A phenylalanine on one strand stood out at this site, an exposed aromatic ring among threonines, prolines and glycines. It belonged to the target, a ricin B lectin domain-containing protein from Polyangium; the sequence shown may be one domain of it. The binder was an 81-residue minibinder. Nothing described here was made or tested in a laboratory: structures and binding outcomes alike were computed.

Target sequence: MMEGTSFGYVAVAASLLALSGCGEAGEEAGSVAEEAEALTATSVKLKSVNTGNCMRATETFVRNGNCGDSLLQRWDIFRLSGGFHAVRSVGLSNAMGESMCMTVVEPSPGDLVTMQRCDRSVNSQQWRISTAAPHAFSIAYGGSAQSGVLGTPIFVTTGMGASDRWDVVP

Starting binder sequence: MEEDDEYEKLLKELEEASKNLEKKKEVVEKLIKRAEKNEDKMDPPEREVYEYIKEKAKKGDYKSISARVLFKLVVILLGLQ

Computed backbone of the complex, before any changes:
């Protein structure tokens, strides 16, 4: 995934139009990141220390699921500026044909973690992830994602405890 | 699956009820009364949600209680049964 697009070969002429997509990369294009501090991950599961359940995307929200092989339990974690992260569902993004990210529309006690189209400009998708494992996933306005009983939705709250700690596992 | 549909349906019903302030007030007050009967079973995070809703209702501020927060209280109460 590189720019190994050199297959497109060379051509000189090709370089004239080059810009291969620019996509540099990155689907995250254009970002100047603080590399040393940010946790990143590709296609990982997020497993609760407290319950052993994994975060699982649905079309509408994130819920507690049995950890398994579903792509709906697989997440990409991308760096954003300011020490924040976007958390993208692999499976839901594939199903929707567009990137879908964890979002808290109203970061107040007990608010729902929803799945919305990724938008780097909105604070409601900017997560701070604690650097030491097990990780807390906090939204910009305070509150961290809490695990719960299998099958139930995931909410944020400002409460303290083991229920907001998650392991990043392959 | 079936559990997904149930929670989706509950959230949708709460969103609809929240469109009418009088209906929302009735739902909120009913949920508070049921939660009151189960206060001793709530852990600290669950209690935080309940207290938040109760304080807003005490001030008559039903508009600021989102359907999503009410949904969390419903989920809490279902788990305590």
């Amino acid at each position: 995934m590189m720019e190994g697009t050199s297959f497109g070969y060379v051509a000189v002429a090709a370089s004239l139009l080059a810009l291969s997509g620019c996509g540099e990369a990155g689907e995250e294009a254009g970002s100047v990141a603080e590399e040393a501090e940010a946790l990143t991950a590709t296609s990982v599961k997020l497993k609760s220390v407290n319950t052993g359940n994994c975060m699982r995307a649905t079309e509408t929200f994130v819920r507690n699921g049995n950890c398994g092989d579903s792509l709906l339990q697989r997440w990409d974690i991308f760096r954003l500026s300011g020490g924040f992260h976007a958390v993208r569902s692999v499976g839901l993004s594939n199903a929707m044909g567009e990137s879908m990210c964890m979002t808290v529309v109203e970061p107040s006690p007990g608010d729902l973690v929803t799945m919305q189209r990724c938008d780097r400009s909105v604070n409601s998708q900017q997560w701070r992830i604690s650097t030491a494992a097990p990780h807390a996933f906090s939204i910009a306005y305070g509150g961290s994602a809490q695990s719960g009983v299998l099958g139930t939705p995931i909410f944020v709250t400002t409460g303290m405890g083991a229920s907001d700690r998650w392991d990043v596992v392959p | 699956m079936e559990e997904d549909d149930e929670y989706e349906k509950l959230l949708k019903e709460l969103e609809e009820a929240s469109k009418n302030l009088e209906k929302k007030k009735e739902v909120v007050e009913k949920l508070i009364k049921r939660a009151e009967k189960n206060e001793d079973k709530m852990d600290p995070p669950e209690r935080e949600v309940y207290e938040y809703i109760k304080e807003k209702a005490k001030k008559g501020d039903y508009k600021s209680i989102s359907a999503r927060v009410l949904f969390k209280l419903v989920v809490i109460l279902l788990g305590l049964q």

The phenylalanine was target F155. In the starting model, F71 and K72 on the binder's helix 4 lay against it. Nearby, binder R68 formed a salt bridge with target E106, a loop residue. Helix 1 supplied Y7, against target T152 and P153, and E8, hydrogen-bonded to target T60. Helix 3 supplied E48, hydrogen-bonded to target T158 and the backbone of G159, and Y52, against target S108 and P109. This design was the first running best.

## Mutant 1: E48L and R68D

Once E48L and R68D were introduced, the interaction between this binder and the target was predicted to weaken. E48 had hydrogen-bonded to target T158 and the backbone of G159, while R68 had paired with target E106 and packed against V105 and L112. The variant's own pose was not reliable, so its new contacts are unknown. A likely factor was charge, since R68D set an acid opposite acidic E106. The starting design remained the running best.

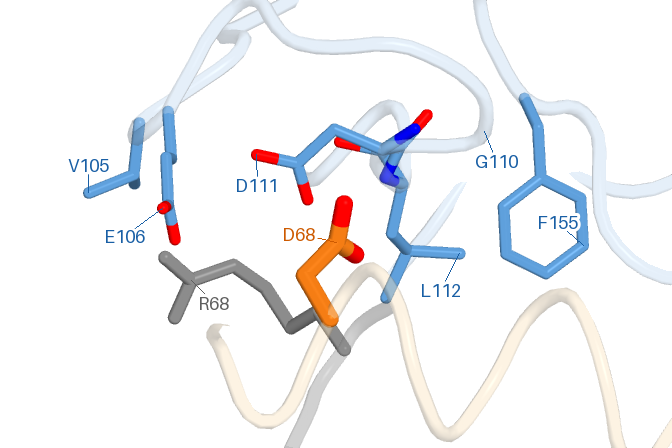
Close-up of R68D laid onto the earlier design's pose, with the old side chain in gray, the new one in orange and target residues, including E106 and L112, in blue. Each close-up shows one of several predicted models, with close polar atoms joined by dashes; a bond that most other predictions lack is treated as absent in the text.

## Mutant 2: E48Y and R68A

The binder bearing E48Y and R68A was predicted to engage the target less tightly than the running best did. The same two anchors were replaced, this time by a bulky aromatic on helix 3 and a small methyl side chain on helix 4. Alanine could not have kept the salt bridge with target E106, which probably contributed, although the pair cannot be separated and the model was uncertain. Neither substitution was kept.

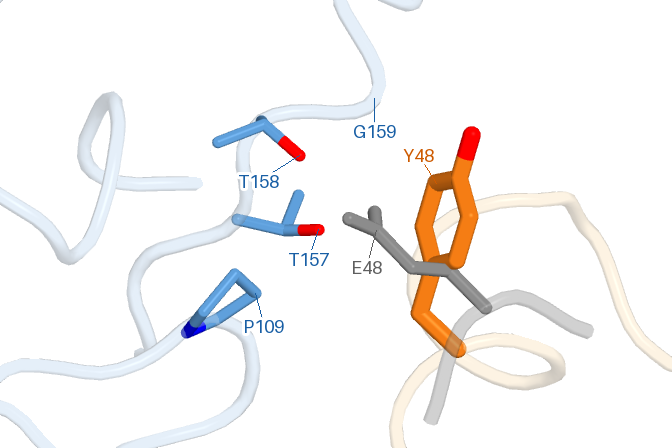
Close-up of E48Y beside target residues P109, T157, T158 and G159.

## Mutant 3: L11R and R68I

The L11R, R68I variant was predicted to bind the target worse. L11, on helix 1, had made only slight contact with target L112, and R68 had held E106. The placement of the new side chains could not be trusted. Isoleucine is nonpolar and uncharged, so the loss of R68's charge opposite E106 may again have mattered; the share due to L11R was unresolved. The starting design stayed in place.

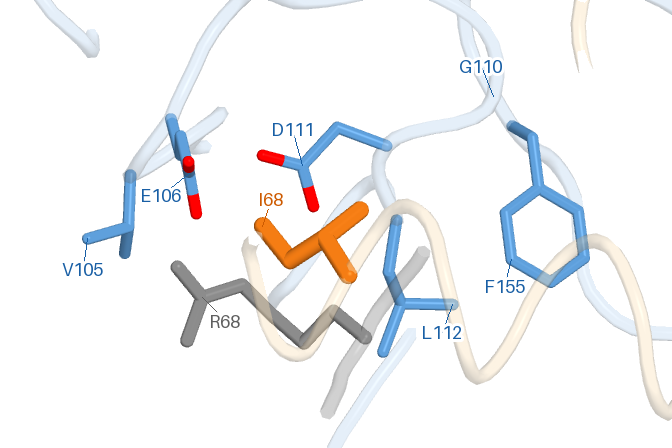
Close-up of R68I laid onto the earlier design's pose, near target V105, E106 and L112.

## Mutant 4: E8L and R68M

The E8L, R68M variant's grip on the target was predicted to be looser than before. E8, on helix 1, had hydrogen-bonded to target T60 and packed against T60 and F61; R68 had made its usual salt bridge with E106. Both replacements were nonpolar, and the simplest inference is that polar partners on the target were left unsatisfied. No dependable pose was available to confirm this. The running best was unchanged.

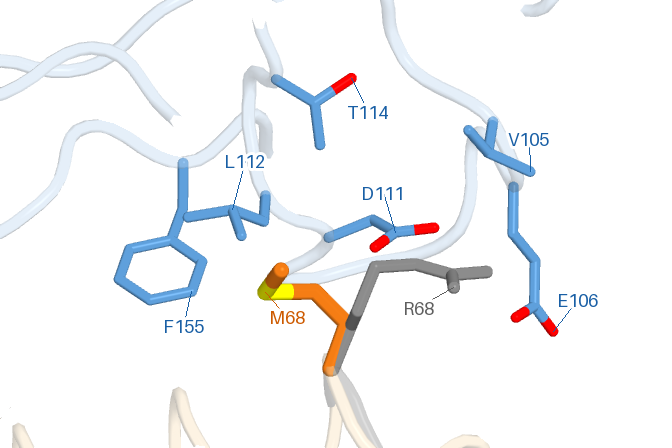
Close-up of R68M laid onto the earlier design's pose, near target E106, L112 and F155.

## Mutant 5: Y7F

Once Y7F was introduced, the interaction between this binder and the target was predicted to weaken. The substitution removed only a hydroxyl group from helix 1. Y7 had packed against target T152 and P153, with no hydrogen bond in the model, and a phenylalanine ring should be able to pack similarly. The contacts therefore do not explain the result, and the variant's pose was itself in doubt. Y7 was retained.

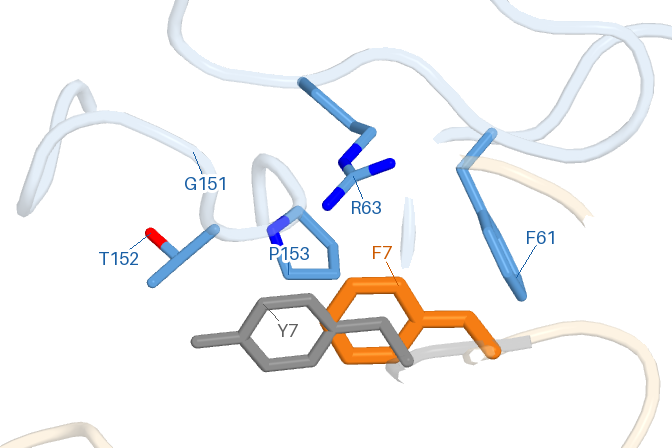
Close-up of Y7F beside target residues F61, T152 and P153.

## Mutant 6: Y7F and Y52F

The binder bearing Y7F and Y52F was predicted to engage the target less tightly than the running best did. Two hydroxyls were now gone, one from helix 1 and one from helix 3, where Y52 had packed against target S108 and P109. Y7F alone had already been unfavorable, so the effect of Y52F could not be read from this pair. Neither the old contacts nor the uncertain new model accounted for the loss. Both tyrosines stayed.

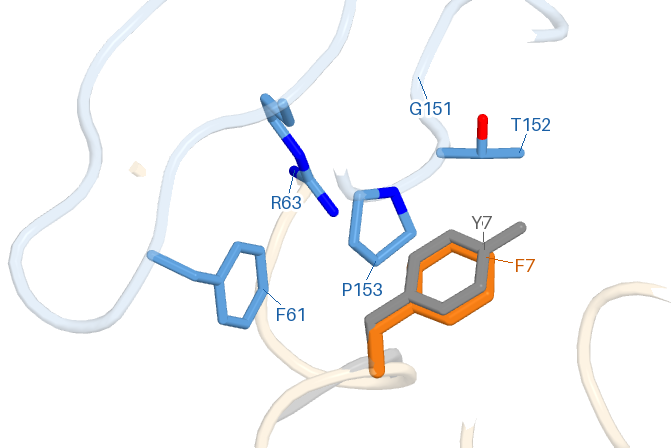
Close-up of Y7F laid onto the earlier design's pose, near target F61, T152 and P153.

## Mutant 7: Y7F and K72F

The Y7F, K72F variant was predicted to bind the target better. F7 kept its packing on target T152 and P153 and added F61. On helix 4, K72 had packed against target G110 and F155; F72 touched both and also T157. V49 and V69 gained contacts with target G110 and D111, while S66 lost its hydrogen bond to E106. Since Y7F alone had been unfavorable, K72F appeared to supply the gain in this setting, plausibly by placing an aromatic ring beside F155. Both substitutions were carried forward.

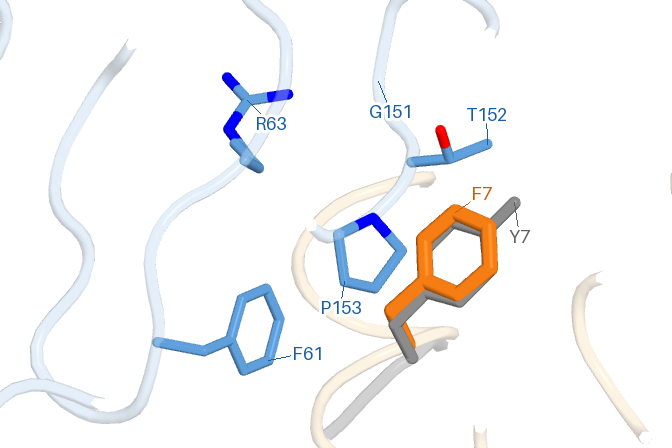
Close-up of Y7F beside target residues F61, T152 and P153.

## Mutant 8: L11R

The L11R variant's grip on the target was predicted to be much looser than before. L11 had made only light contact with target T60 and L112, so little direct packing was at stake. The likelier problem was the replacement itself, a long, charged side chain introduced beside nonpolar L112. With no trustworthy pose, its actual position remained unknown. L11 was kept.

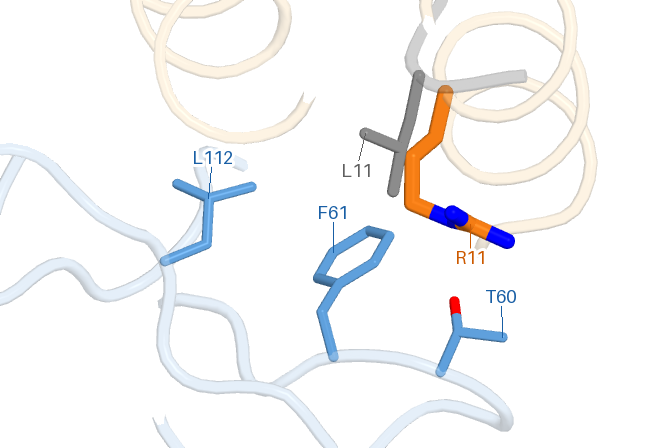
Close-up of L11R near target residues T60, F61 and L112.

## Mutant 9: P45N

Once P45N was introduced, the interaction between this binder and the target was predicted to strengthen greatly. P45, on helix 3, had packed against target T157, G159 and A162. N45 instead hydrogen-bonded to target Q146 and T157 while packing on both. I76 gained contact with F155, whereas V75 lost P153 and F155, and V69 lost D111. The improvement despite these losses suggests that a polar side chain suited this polar part of the target. N45 joined F7 and F72 in the running best.

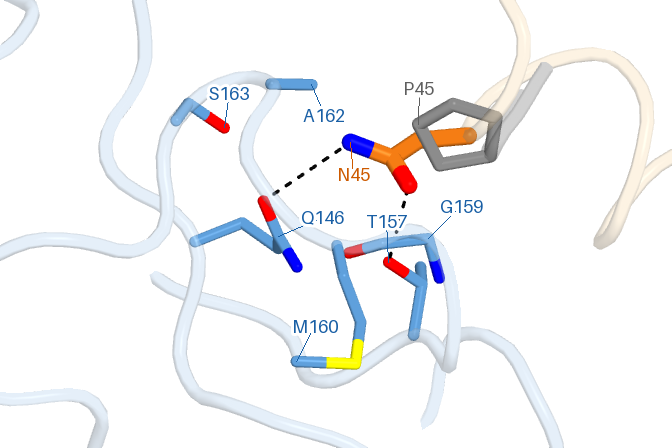
Close-up of P45N beside target residues Q146, T157, G159 and S163.

## Mutant 10: E48K and S64I

The binder bearing E48K and S64I was predicted to engage the target far less tightly than the running best did. E48 by now hydrogen-bonded to target T158 and to the backbones of T158 and G159, and packed against P109 and T157 as well. S64, in a loop, only grazed target E106. Lysine reversed the charge at position 48 and probably disrupted that network, though S64I was changed alongside it and the new pose was unreliable. E48 and S64 were both restored.

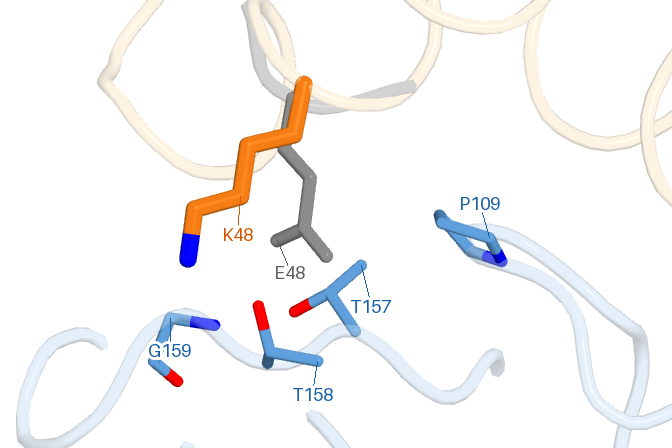
Close-up of E48K laid onto the earlier design's pose, near target P109, T157, T158 and G159.

## Mutant 11: Y52I

The Y52I variant was predicted to bind the target about as well. Y52 had packed against target S108 and P109; I52 kept only P109. V69 regained target D111, and E48 lost its packing on T157. A nonpolar side chain of moderate size seemed sufficient against the proline, with small gains and losses roughly in balance. Without an advantage, I52 was not carried forward, and Y52 remained.

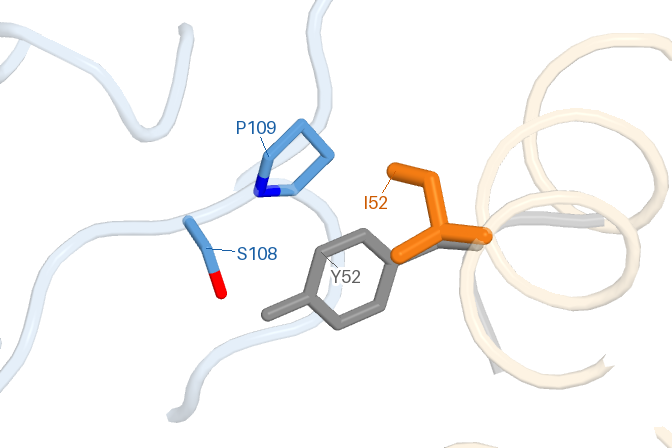
Close-up of Y52I beside target residues S108 and P109.

## Mutant 12: N45Q and V69M

The N45Q, V69M variant's grip on the target was predicted to be much looser than before. N45 had hydrogen-bonded to target Q146 and T157, and V69, on helix 4, had lightly touched S108, P109, G110 and D111. Glutamine retains the amide but is longer, so a poor fit at position 45 is possible. V69M may also have contributed, and the model gave no firm placement for either. Both original residues were retained.

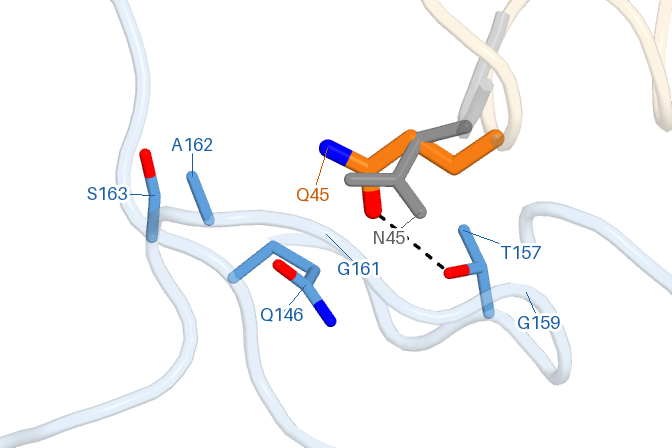
Close-up of N45Q beside target residues Q146, T157, G159 and S163.

## Mutant 13: N45L

Once N45L was introduced, the interaction between this binder and the target was predicted to weaken greatly. This time a pose was obtained: L45 still packed against target Q146 and T157, but both hydrogen bonds were gone and the binder had shifted. F7 gained G151 and L11 gained F61, while E8 lost packing on T60, E48 on T157 and I76 on F155. Contact alone was evidently not enough; the lost polarity was the probable cause. N45 stayed.

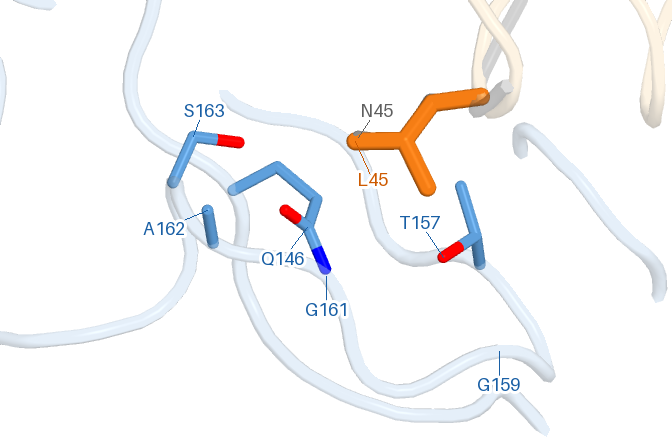
Close-up of N45L beside target residues Q146, T157, G159 and S163.

## Mutant 14: E8I and E48S

The binder bearing E8I and E48S was predicted to engage the target far less tightly than the running best did. E8 had packed against target T60 and F61, and E48 had held T158 and the backbones of T158 and G159. Isoleucine brought no polar group, and serine is shorter and uncharged, so polar contacts were probably lost at one or both sites. The pose was too uncertain to show which. Both glutamates were kept.

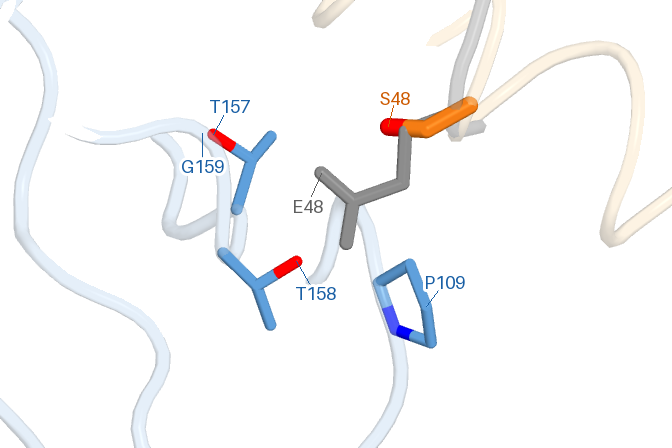
Close-up of E48S laid onto the earlier design's pose, near target P109, T157, T158 and G159.

## Mutant 15: Y52L and G79L

The Y52L, G79L variant was predicted to bind the target better. L52 packed against target P109 but not S108. Near the end of helix 4, G79 had made no steady contact, whereas L79 packed against target V149 and T152. V69 gained D111; E48 lost T157, V49 lost P109 and I76 lost F155. Added nonpolar contact from L79 may explain the gain, but the two substitutions were not tested apart. Both were carried forward.

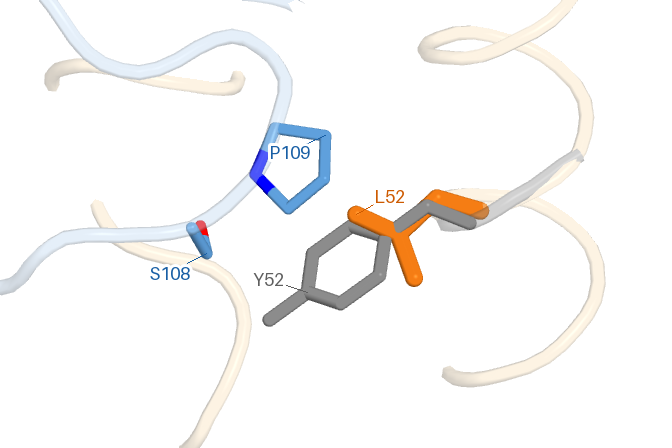
Close-up of Y52L beside target residues S108 and P109.

## Mutant 16: F7Q and V49I

The F7Q, V49I variant's grip on the target was predicted to be looser than before. F7 had packed against target F61, T152 and P153; Q7 kept only P153 and hydrogen-bonded to the backbone of G151. I49 held G110 and added P109. Elsewhere, N45 lost a hydrogen bond to S163, E48 lost one to the backbone of T158, and L52 lost P109. Exchanging an aromatic ring for a polar chain probably cost more packing than it repaid, though V49I was changed too. F7 and V49 remained.

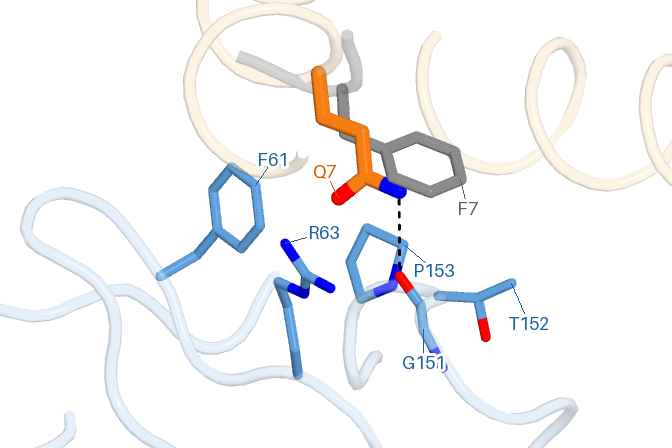
Close-up of F7Q beside target residues F61, G151, T152 and P153.

## Mutant 17: N45S and F72M

Once N45S and F72M were introduced, the interaction between this binder and the target was predicted to weaken greatly. N45 had hydrogen-bonded to target Q146, T157, S163 and the backbone of G159, and F72 had packed against G110, F155 and T157. Serine is shorter than asparagine, and methionine lacks an aromatic ring, so either change could have cost contacts. No reliable pose distinguished them. Both were rejected.

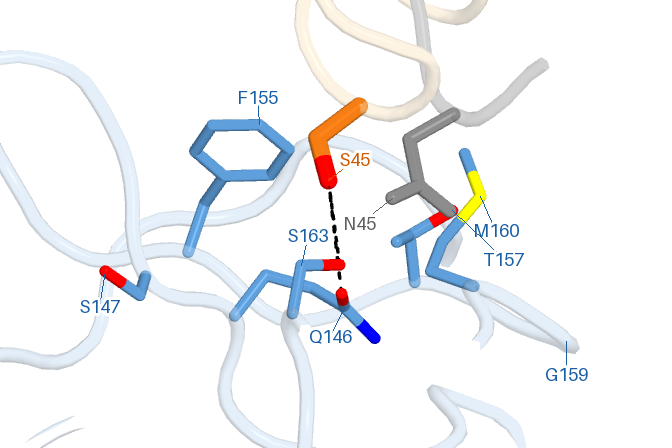
Close-up of N45S beside target residues Q146, T157, G159 and S163.

## Final design

The overall best was mutant 15, carrying Y7F, P45N, Y52L, K72F and G79L. It was predicted to bind far better than the starting design, and its modelled interface was confident. Beyond the contacts already described, binder D4 formed a salt bridge with target R63, and R68 paired with both E106 and D111.

Final binder sequence: MEEDDEFEKLLKELEEASKNLEKKKEVVEKLIKRAEKNEDKMDPNEREVYELIKEKAKKGDYKSISARVLFFLVVILLLLQ

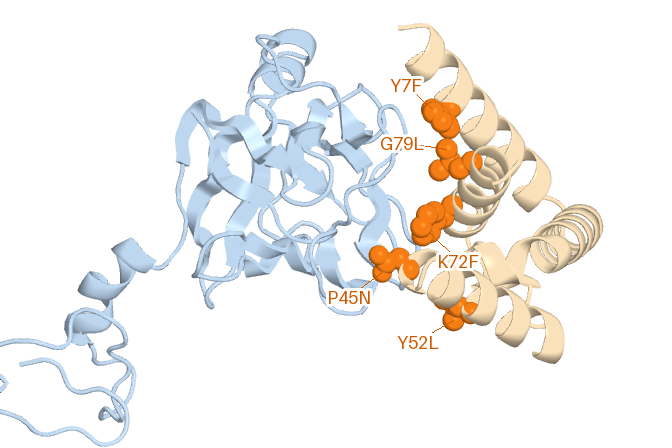
The whole final complex, with the target in pale blue, the binder in pale orange and the side chains that differ from the start as orange spheres.

## What this target wants from a binder

The predictions favored a polar side chain of asparagine's size at binder position 45, facing target Q146, T157, G159 and S163. Proline and leucine were each inferior in single comparisons; glutamine and serine also fared poorly, but only alongside other changes.

Next to target F155, they favored an aromatic at position 72: phenylalanine outperformed lysine once F7 was present. Position 7 depended on context, because Y7F was unfavorable alone yet part of a better pair with K72F. Glutamine there accompanied a loss.

Acidic residues at positions 8 and 48 and a basic one at 68 appeared worth keeping, to meet target T60, T158 with the G159 backbone, and E106 respectively. Every replacement tried at these positions was unfavorable, but always in a pair, so the evidence is suggestive rather than isolated. Position 11 should not receive arginine, which was strongly unfavorable on its own.

Against target P109, position 52 tolerated isoleucine and accepted leucine in a better pair. Leucine at 79, reaching V149 and T152, belonged to that same pair, so its separate value is unproven. Overall, the predictions favored nonpolar packing around F155, P109 and P153, charge opposite E106, and hydrogen bonding near Q146 and T158; they disfavored greasy replacements at the polar positions and a new positive charge beside L112.